Client: The target is Phosphoenolpyruvate-dependent sugar phosphotransferase system, EIIA 2, from Fusobacteriaceae: MINIIDNKSVSKNEILKIMVSNMVENSDLISDKDIFYKEVLERENVGTTGIGMGVAIPHARTEVVKDIVVSVALLKRPVNFDSLDGEKVKIVILVGAPKGESKKYLELLSSLAKIFRDKKIRESILESTTTECLIEAIAEIG

The starting antibody Fv, with heavy (HC) and light (LC) chains each numbered sequentially, is: VH: QITLKESGPTLVKPTQTLTLTCTVSGFSLTSNDVHWIRQPPGKALEWLGVIEINGKTKYNAAFMSRLTITKDNSKNQVVLTMNNMDPVDTATYYCARLQPLFLPLDYWGQGTLVTVSS VL: DIQMTQSPSSLSASVGDRVTITCKASQDISLRLAWYQQKPGKAPKLLIYDADIRFTGVPDRFSGSGYGTDFTFTISSLQPEDIATYFCQQINSYPFTFGQGTKLEIK

Predicted complex (target, then binder):
């Protein structure tokens, strides 16, 4: 799932709520929206997922997720995630994972952090002005 | 090689202020949180608090009124200050690293025993 | 604060035995539990995090499982070097809290 969010708010929690709602609307993989949102927030509260350079990877491994699900969002307005480099975030990758897929989960998180530290990939995504452009930019990641 | 080392006095009198320094090597305080934990002799570990990458602190409410954690990123040092020490505060004090993305306290210092006695 | 209660407090077993230690949280902590090994006079060492993920370099005889409030730590075949105190920690919310520990001895 890939979209541009025209966010009125710069609240991290509201952005995560929007992304969780979108993920549940577009997938049968999450059996309880409110529990998944709560678990994503609780995970975020004990350590930032803002890996730097405008990217955050909020995530939760939880019983209410049936299989790995990933959403990518480009925010129109930067949001504070207390990132490692102090920069506000415009690219958010939300990951849900089931409790039994620990190897896949770790490999996915490590791969996403590595991929989105690539400056060319981030610049291609940030330059997207429509959802179609954003989809093309992400498809080029491979 | 990742290391953390606690240093400071090993004997403190009741009512005095304890100051401990955690010196880190092999990682940056700008990308890792540092936690303080203590273990009274023969008892469970107690979490004291954290200084996060951005300098924000969170403290265990049981110690909050007398606890301060600060850091100097350029010196690779994190400092614990605890006021009004009491004999029940006798414990081994540890600092430990947390990487925010993966979360566990993965590397701990050796610890330093602080005895609070007249 | 979230209380963590371990069982048993102490345990004797023979080399080669399967050892099981349990940890119960006073409220739902999802998967947010870690297991540590602590030898006398030494700092704790991380073994398991996120309930079932082994830390780098940890032998595969150590494993964890559980979700919500009930968690289990297992040593599949006890070795002489595994004599230690083992404890759990919740990483769900501050303040982080620890179990009281399980002292493991060889018969």
């Amino acid at each position: 799932m890939i979209n541009i969010i025209d966010n009125k708010s710069v609240s991290k929690n509201e952005i995560l709520k929007i992304m969780v709602s979108n993920m549940v609307e577009n997938s049968d993989l999450i059996s309880d929206k409110d529990i998944f949102y709560k678990e994503v927030l609780e995970r975020e509260n004990v350590g930032t997922t803002g890996i730097g350079m405008g990217v955050a990877i909020p995530h939760a491994r939880t019983e209410v997720v049936k299989d790995i699900v990933v959403s990518v969002a480009l925010l129109k307005r930067p949001v504070n995630f207390d990132s490692l480099d102090g920069e506000k975030v415009k690219i958010v990758i939300l990951v849900g994972a089931p409790k039994g897929e620990s190897k896949k989960y770790l490999e996915l998180l490590s791969s996403l952090a590595k991929i989105f530290r690539d400056k060319k990939i981030r610049e291609s995504i940030l330059e997207s002005t429509t959802t179609e452009c954003l989809i093309e930019a992400i498809a080029e990641i491979g | 090689q990742i290391t953390l080392k606690e240093s400071g006095p090993t004997l403190v009198k009741p009512t005095q202020t304890l100051t401990l320094t955690c010196t880190v090597s092999g990682f940056s305080l700008t990308s890792n949180d540092v936690h303080w934990i203590r273990q009274p002799p023969g008892k469970a570990l107690e979490w004291l608090g954290v200084i996060e990458i951005n300098g924000k602190t969170k403290y265990n409410a049981a110690f909050m009124s007398r606890l301060t954690i600060t850091k100097d990123n350029s010196k690779n040092q994190v400092v614990l200050t605890m006021n009004n020490m009491d004999p029940v505060d006798t414990a081994t004090y540890y600092c430990a690293r947390l990487q925010p993305l993966f979360l566990p306290l993965d590397y701990w210092g050796q610890g330093t025993l602080v005895t609070v006695s007249s | 604060d979230i209380q963590m209660t371990q069982s048993p407090s102490s345990l004797s077993a023979s080399v080669g035995d399967r050892v099981t230690i349990t940890c119960k949280a006073s409220q739902d902590i999802s998967l947010r539990l870690a297991w540590y090994q602590q030898k006398p006079g030494k700092a704790p060492k991380l073994l398991i995090y996120d309930a079932d993920i082994r830390f780098t370099g940890v032998p595969d005889r150590f494993s964890g499982s559980g979700y919500g409030t009930d968690f289990t730590f297992t040593i599949s075949s006890l070795q002489p070097e595994d004599i230690a105190t083992y404890f759990c920690q919740q990483i769900n919310s501050y303040p982080f809290t620890f179990g009281q520990g399980t002292k493991l001895e060889i018969k």

Consultant: Every structure and binding effect here is computed rather than measured.

Client: How does HC K56E change affinity?

Consultant: It probably lowers it. This CDR-H2 lysine forms a salt bridge with target D82, which glutamate might repel, though the mutant cannot be placed reliably. The starting design remains our reference.

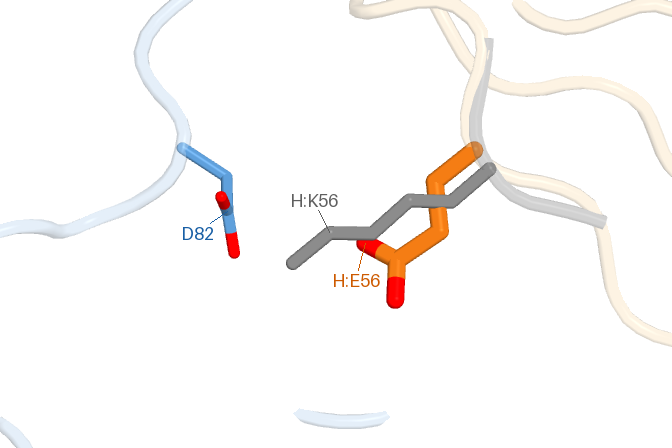
HC K56E beside target D82, with the old side chain gray, the new orange and target residues blue. Only one of the repeated predictions is pictured each time, with dashes for its possible hydrogen bonds; some don't hold up in repeat predictions, and the text doesn't count them.

Client: If we make HC P100G and L101Y with LC S30N and D52S, do we lose affinity?

Consultant: Yes, predicted affinity falls sharply. In the reference, both CDR-H3 backbones hydrogen-bond to target R43, while LC S30 and D52 engage target E39 and R61, respectively. Glycine may loosen the loop, but the new pose is uncertain and no mutation is isolated.

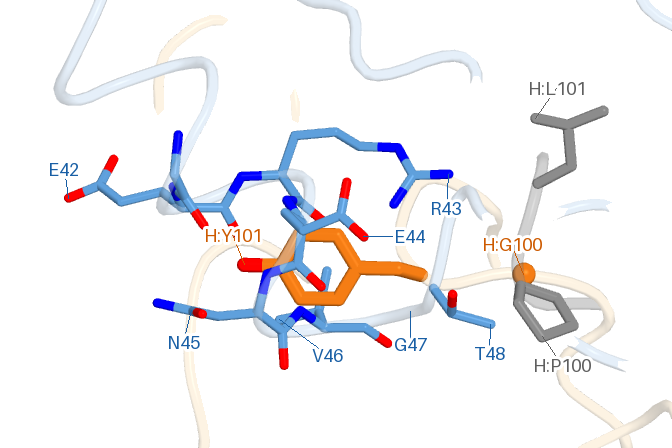
HC L101Y and P100G overlaid on the reference pose, near target R43, G47 and T48.

Client: Would HC K56N and L101D with LC R32W and N92Y be an upgrade?

Consultant: No, a large predicted downgrade, with no dependable pose. Aspartate puts charge where HC L101 meets hydrophobic target I51, and tryptophan cannot reproduce LC R32's salt bridges to target E39 and E42. Either could contribute.

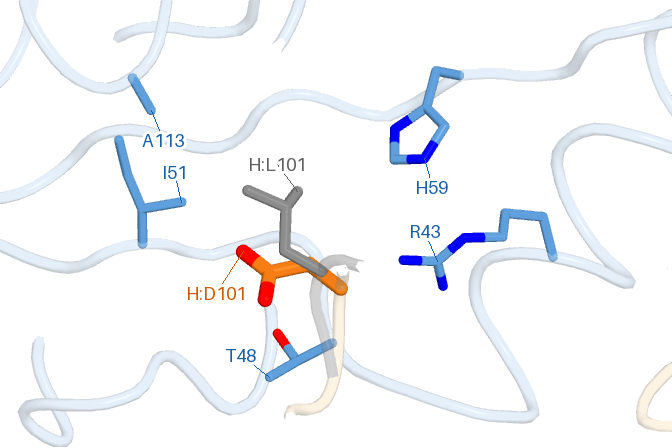
HC L101D overlaid on the reference pose, near target R43, I51 and H59.

Client: How do HC L101V and LC R32I, D52S and I53P affect recognition?

Consultant: It is expected to suffer badly. LC R32 and D52 lose the charges behind their salt bridges, and proline might distort CDR-H2's light-chain counterpart, CDR-L2, where LC I53 rests against target S102 and L106. The new contacts are unresolved.

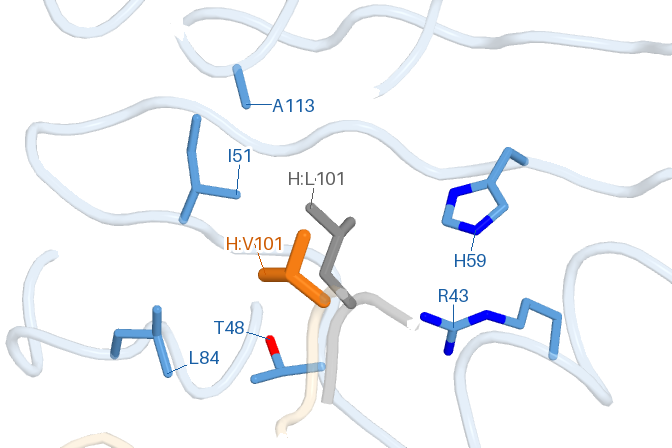
HC L101V overlaid on the reference pose, near target T48, I51 and H59.

Client: Should HC P100H with LC L31E, N92Y and Y94R go into affinity maturation?

Consultant: No, the set is predicted to undermine binding. HC P100 fits against target G47 and T48, and LC Y94 against target V46. Histidine and arginine may suit those surfaces poorly, though no trustworthy pose confirms it.

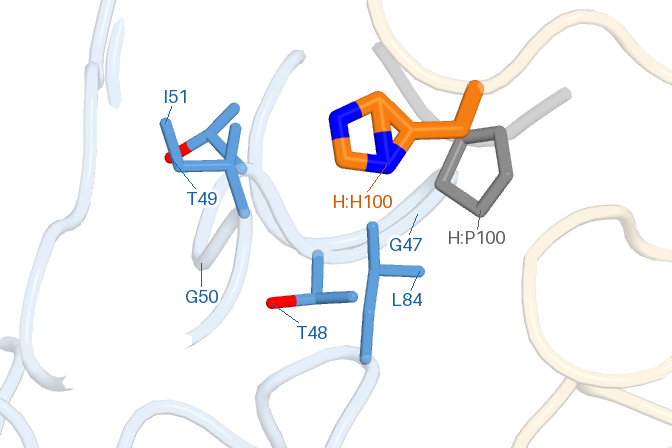
HC P100H with target G47, T48 and I51.

Client: Does LC L31K weaken or strengthen binding?

Consultant: It greatly weakens predicted binding. This CDR-L1 leucine lies against target R61 and K99. With LC R32 next door, another positive charge may be unwelcome there, although the lysine's placement is uncertain.

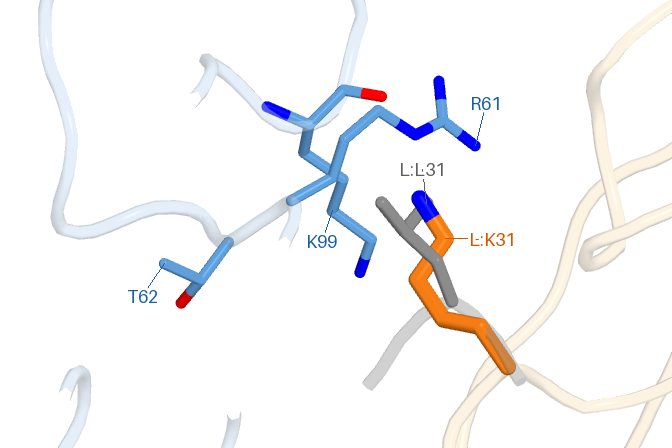
LC L31K with target R61, T62 and K99.

Client: What does HC K58E do to affinity?

Consultant: It probably leaves it about unchanged, so the reference stands. The lysine's hydrogen bond to the target N45 backbone disappears, as does the bridge from HC K56 to target D82, while HC L101 gains contact with target T49. Those polar links may be dispensable, or offset by packing.

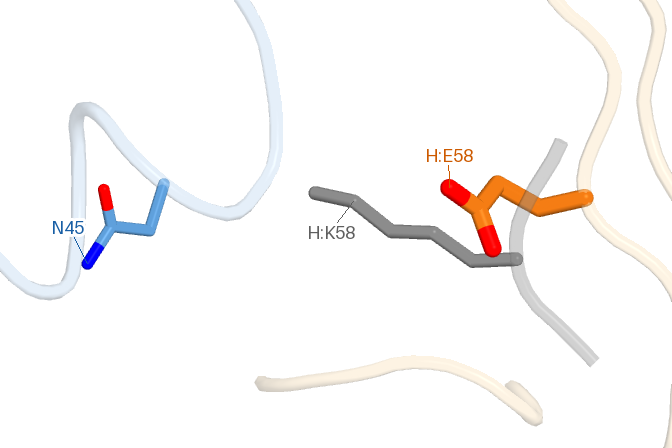
HC K58E with target N45.

Client: Do we lose affinity with HC N54F?

Consultant: No, we are predicted to gain it, and this becomes the reference. Asparagine hydrogen-bonds to target D82, whereas phenylalanine spreads across target D82, S83 and G86. Covering that loop with a ring apparently outweighs losing this bond and the polar contacts of HC K56 and K58.

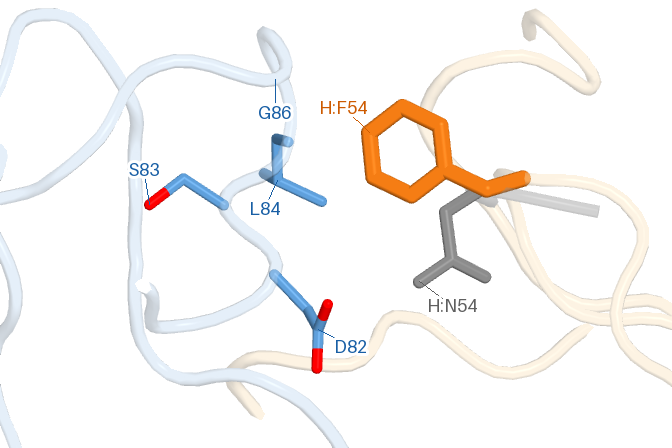
HC N54F with target D82, S83, L84 and G86.

Client: Suppose we swap HC K56E into this reference. Is that an upgrade?

Consultant: No, a large computed downgrade. Neither lysine nor glutamate holds a lasting target contact here, so the contacts don't explain it. Longer-range repulsion from the acidic target loop would fit both K56E trials.

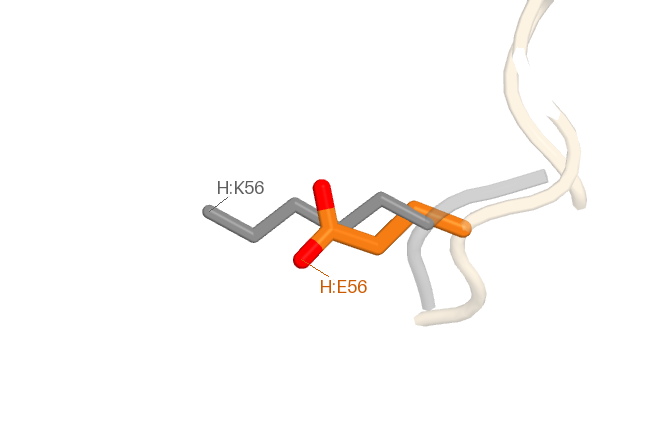
HC K56E, with no target residue close enough to draw.

Client: What happens to recognition with HC S31I, F54Q and L103M plus LC Y94R?

Consultant: Modelled recognition suffers. Glutamine only grazes the target loop that HC F54 covers, and HC P100 loses its packing against target G47 and T48. HC M103 retains contact with target R43 and V46, so the missing ring is a plausible, unproven cause.

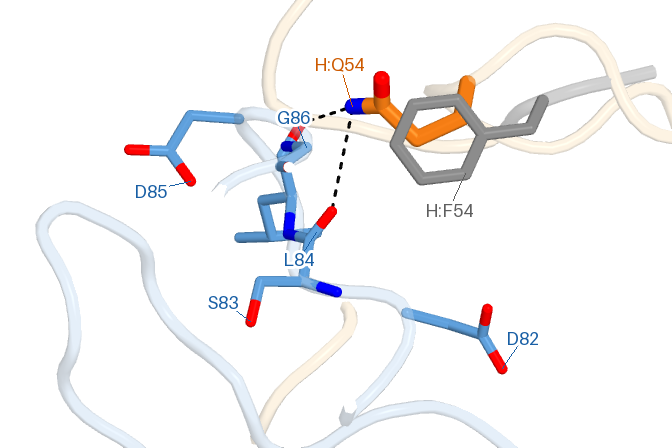
HC F54Q with target D82 through G86.

Client: Do HC F54N, P100G and L103I with LC I53A belong in affinity maturation?

Consultant: No, they are predicted to undermine binding severely. They remove the CDR-H2 ring, the rigid CDR-H3 proline and much of a side chain touching target L106. Lost packing could add up, but there is no reliable pose to inspect.

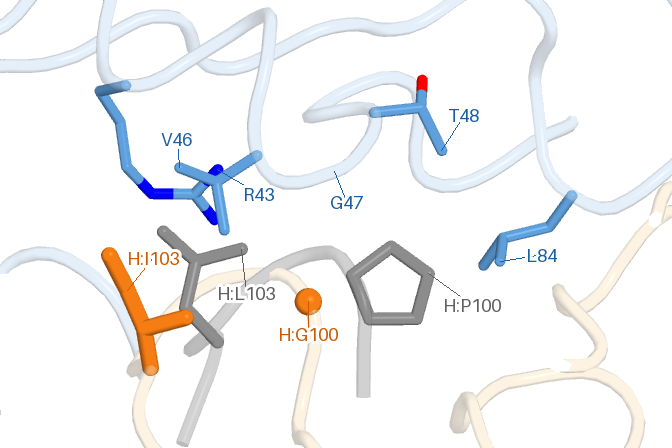
HC P100G and L103I with target R43, V46, G47 and T48.

Client: Do HC T30S and I53V with LC L31Y and Y49G strengthen or weaken binding?

Consultant: They weaken it in the prediction. The smaller HC residues let go of target L84, LC Y31 only brushes target R61, and LC D50 loses its salt bridge to that arginine. Extra packing by HC F54 and L101 seemingly fails to compensate.

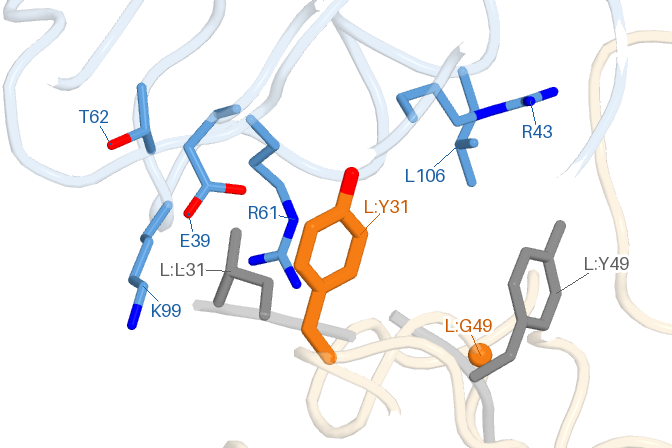
LC L31Y and Y49G with target E39, R61, K99 and L106.

Client: How does HC F102H alter affinity?

Consultant: It probably lowers it. Phenylalanine sits against L106 on a target helix, while histidine just skims target R43, L106 and S110. In this pose, the smaller, more polar ring seems to give up useful hydrophobic contact.

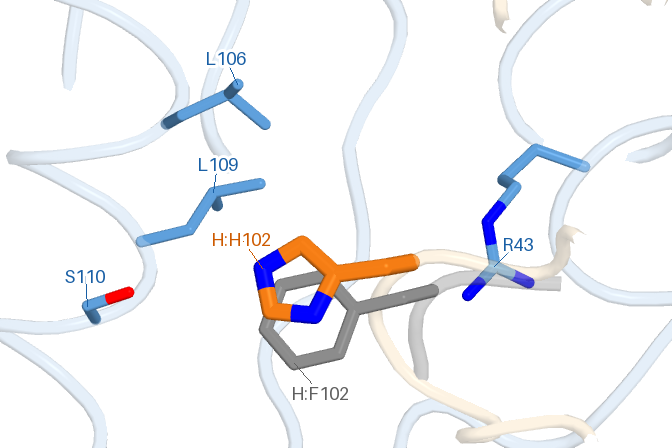
HC F102H with target R43, L106, L109 and S110.

Client: If we make HC F54N and F102L with LC L31E and R32Y, does affinity drop?

Consultant: Yes, predicted affinity drops steeply. Both HC phenylalanine rings go, along with the charge pairing LC R32 with target E39 and E42. The geometry is unsettled, and the blame cannot be divided.

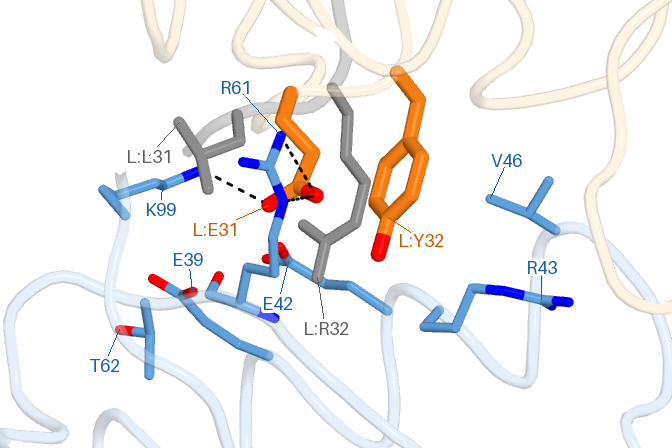
LC R32Y and L31E with target E39, E42, R61 and K99.

Client: Would HC F102H with LC L31K, R32Y and Y94F upgrade binding?

Consultant: Yes, it is a predicted upgrade and becomes the reference. The pose shifts. LC K31 forms a salt bridge with target E39, where leucine lay against target R61 and K99. LC Y32 trades arginine's salt bridges for packing along target E42, R43 and V46, and hydrogen-bonds to the R43 backbone. HC H102 nestles against target L106 and L109 and bonds to the L106 backbone. LC F94 loses tyrosine's faint contact with target V46.

LC L31K and HC F102H each hurt predicted binding alone, so context matters. Perhaps removing the arginine lets the neighbouring lysine take over target E39, but no single mutation can be credited.

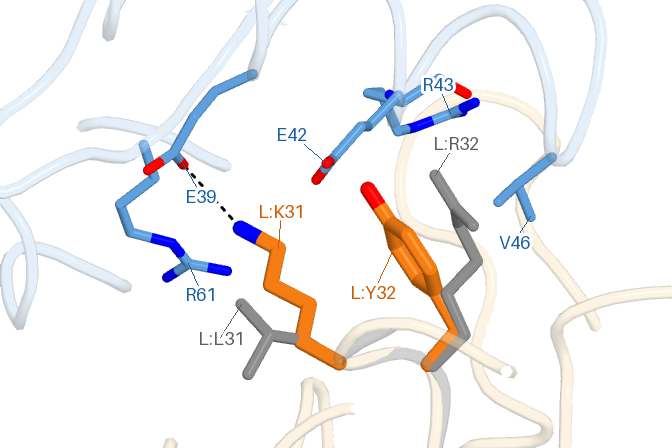
LC R32Y and L31K near target E39, E42, R43 and V46, with the old binder overlaid on the new pose.

Client: Which design is best overall?

Consultant: The one carrying HC N54F and F102H with LC L31K, R32Y and Y94F. Its predicted binding is far better than the starting design's, with moderate confidence in the interface: VH: QITLKESGPTLVKPTQTLTLTCTVSGFSLTSNDVHWIRQPPGKALEWLGVIEIFGKTKYNAAFMSRLTITKDNSKNQVVLTMNNMDPVDTATYYCARLQPLHLPLDYWGQGTLVTVSS VL: DIQMTQSPSSLSASVGDRVTITCKASQDISKYLAWYQQKPGKAPKLLIYDADIRFTGVPDRFSGSGYGTDFTFTISSLQPEDIATYFCQQINSFPFTFGQGTKLEIK

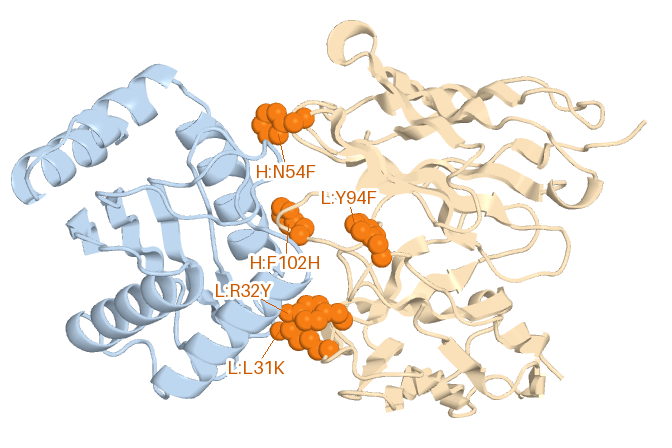
The final complex, target pale blue and binder pale orange, with mutated side chains as orange spheres.

Client: What does this target want from a binder?

Consultant: The predictions favor an aromatic ring at HC 54, covering the target loops around I51 and L84, with HC I53 alongside. They favor keeping HC P100, L101 and L103, which together supply backbone hydrogen bonds to target R43 and nonpolar packing, although these change only in groups.

They also favor lysine at LC 31 for target E39, tyrosine at LC 32 along the target R43 helix, and histidine at HC 102 against target L106, adopted as a set with LC F94. Outside that set, LC L31 and HC F102 fare better. Avoid glutamate at HC 56, and be wary of stripping several packing side chains or salt bridges at once.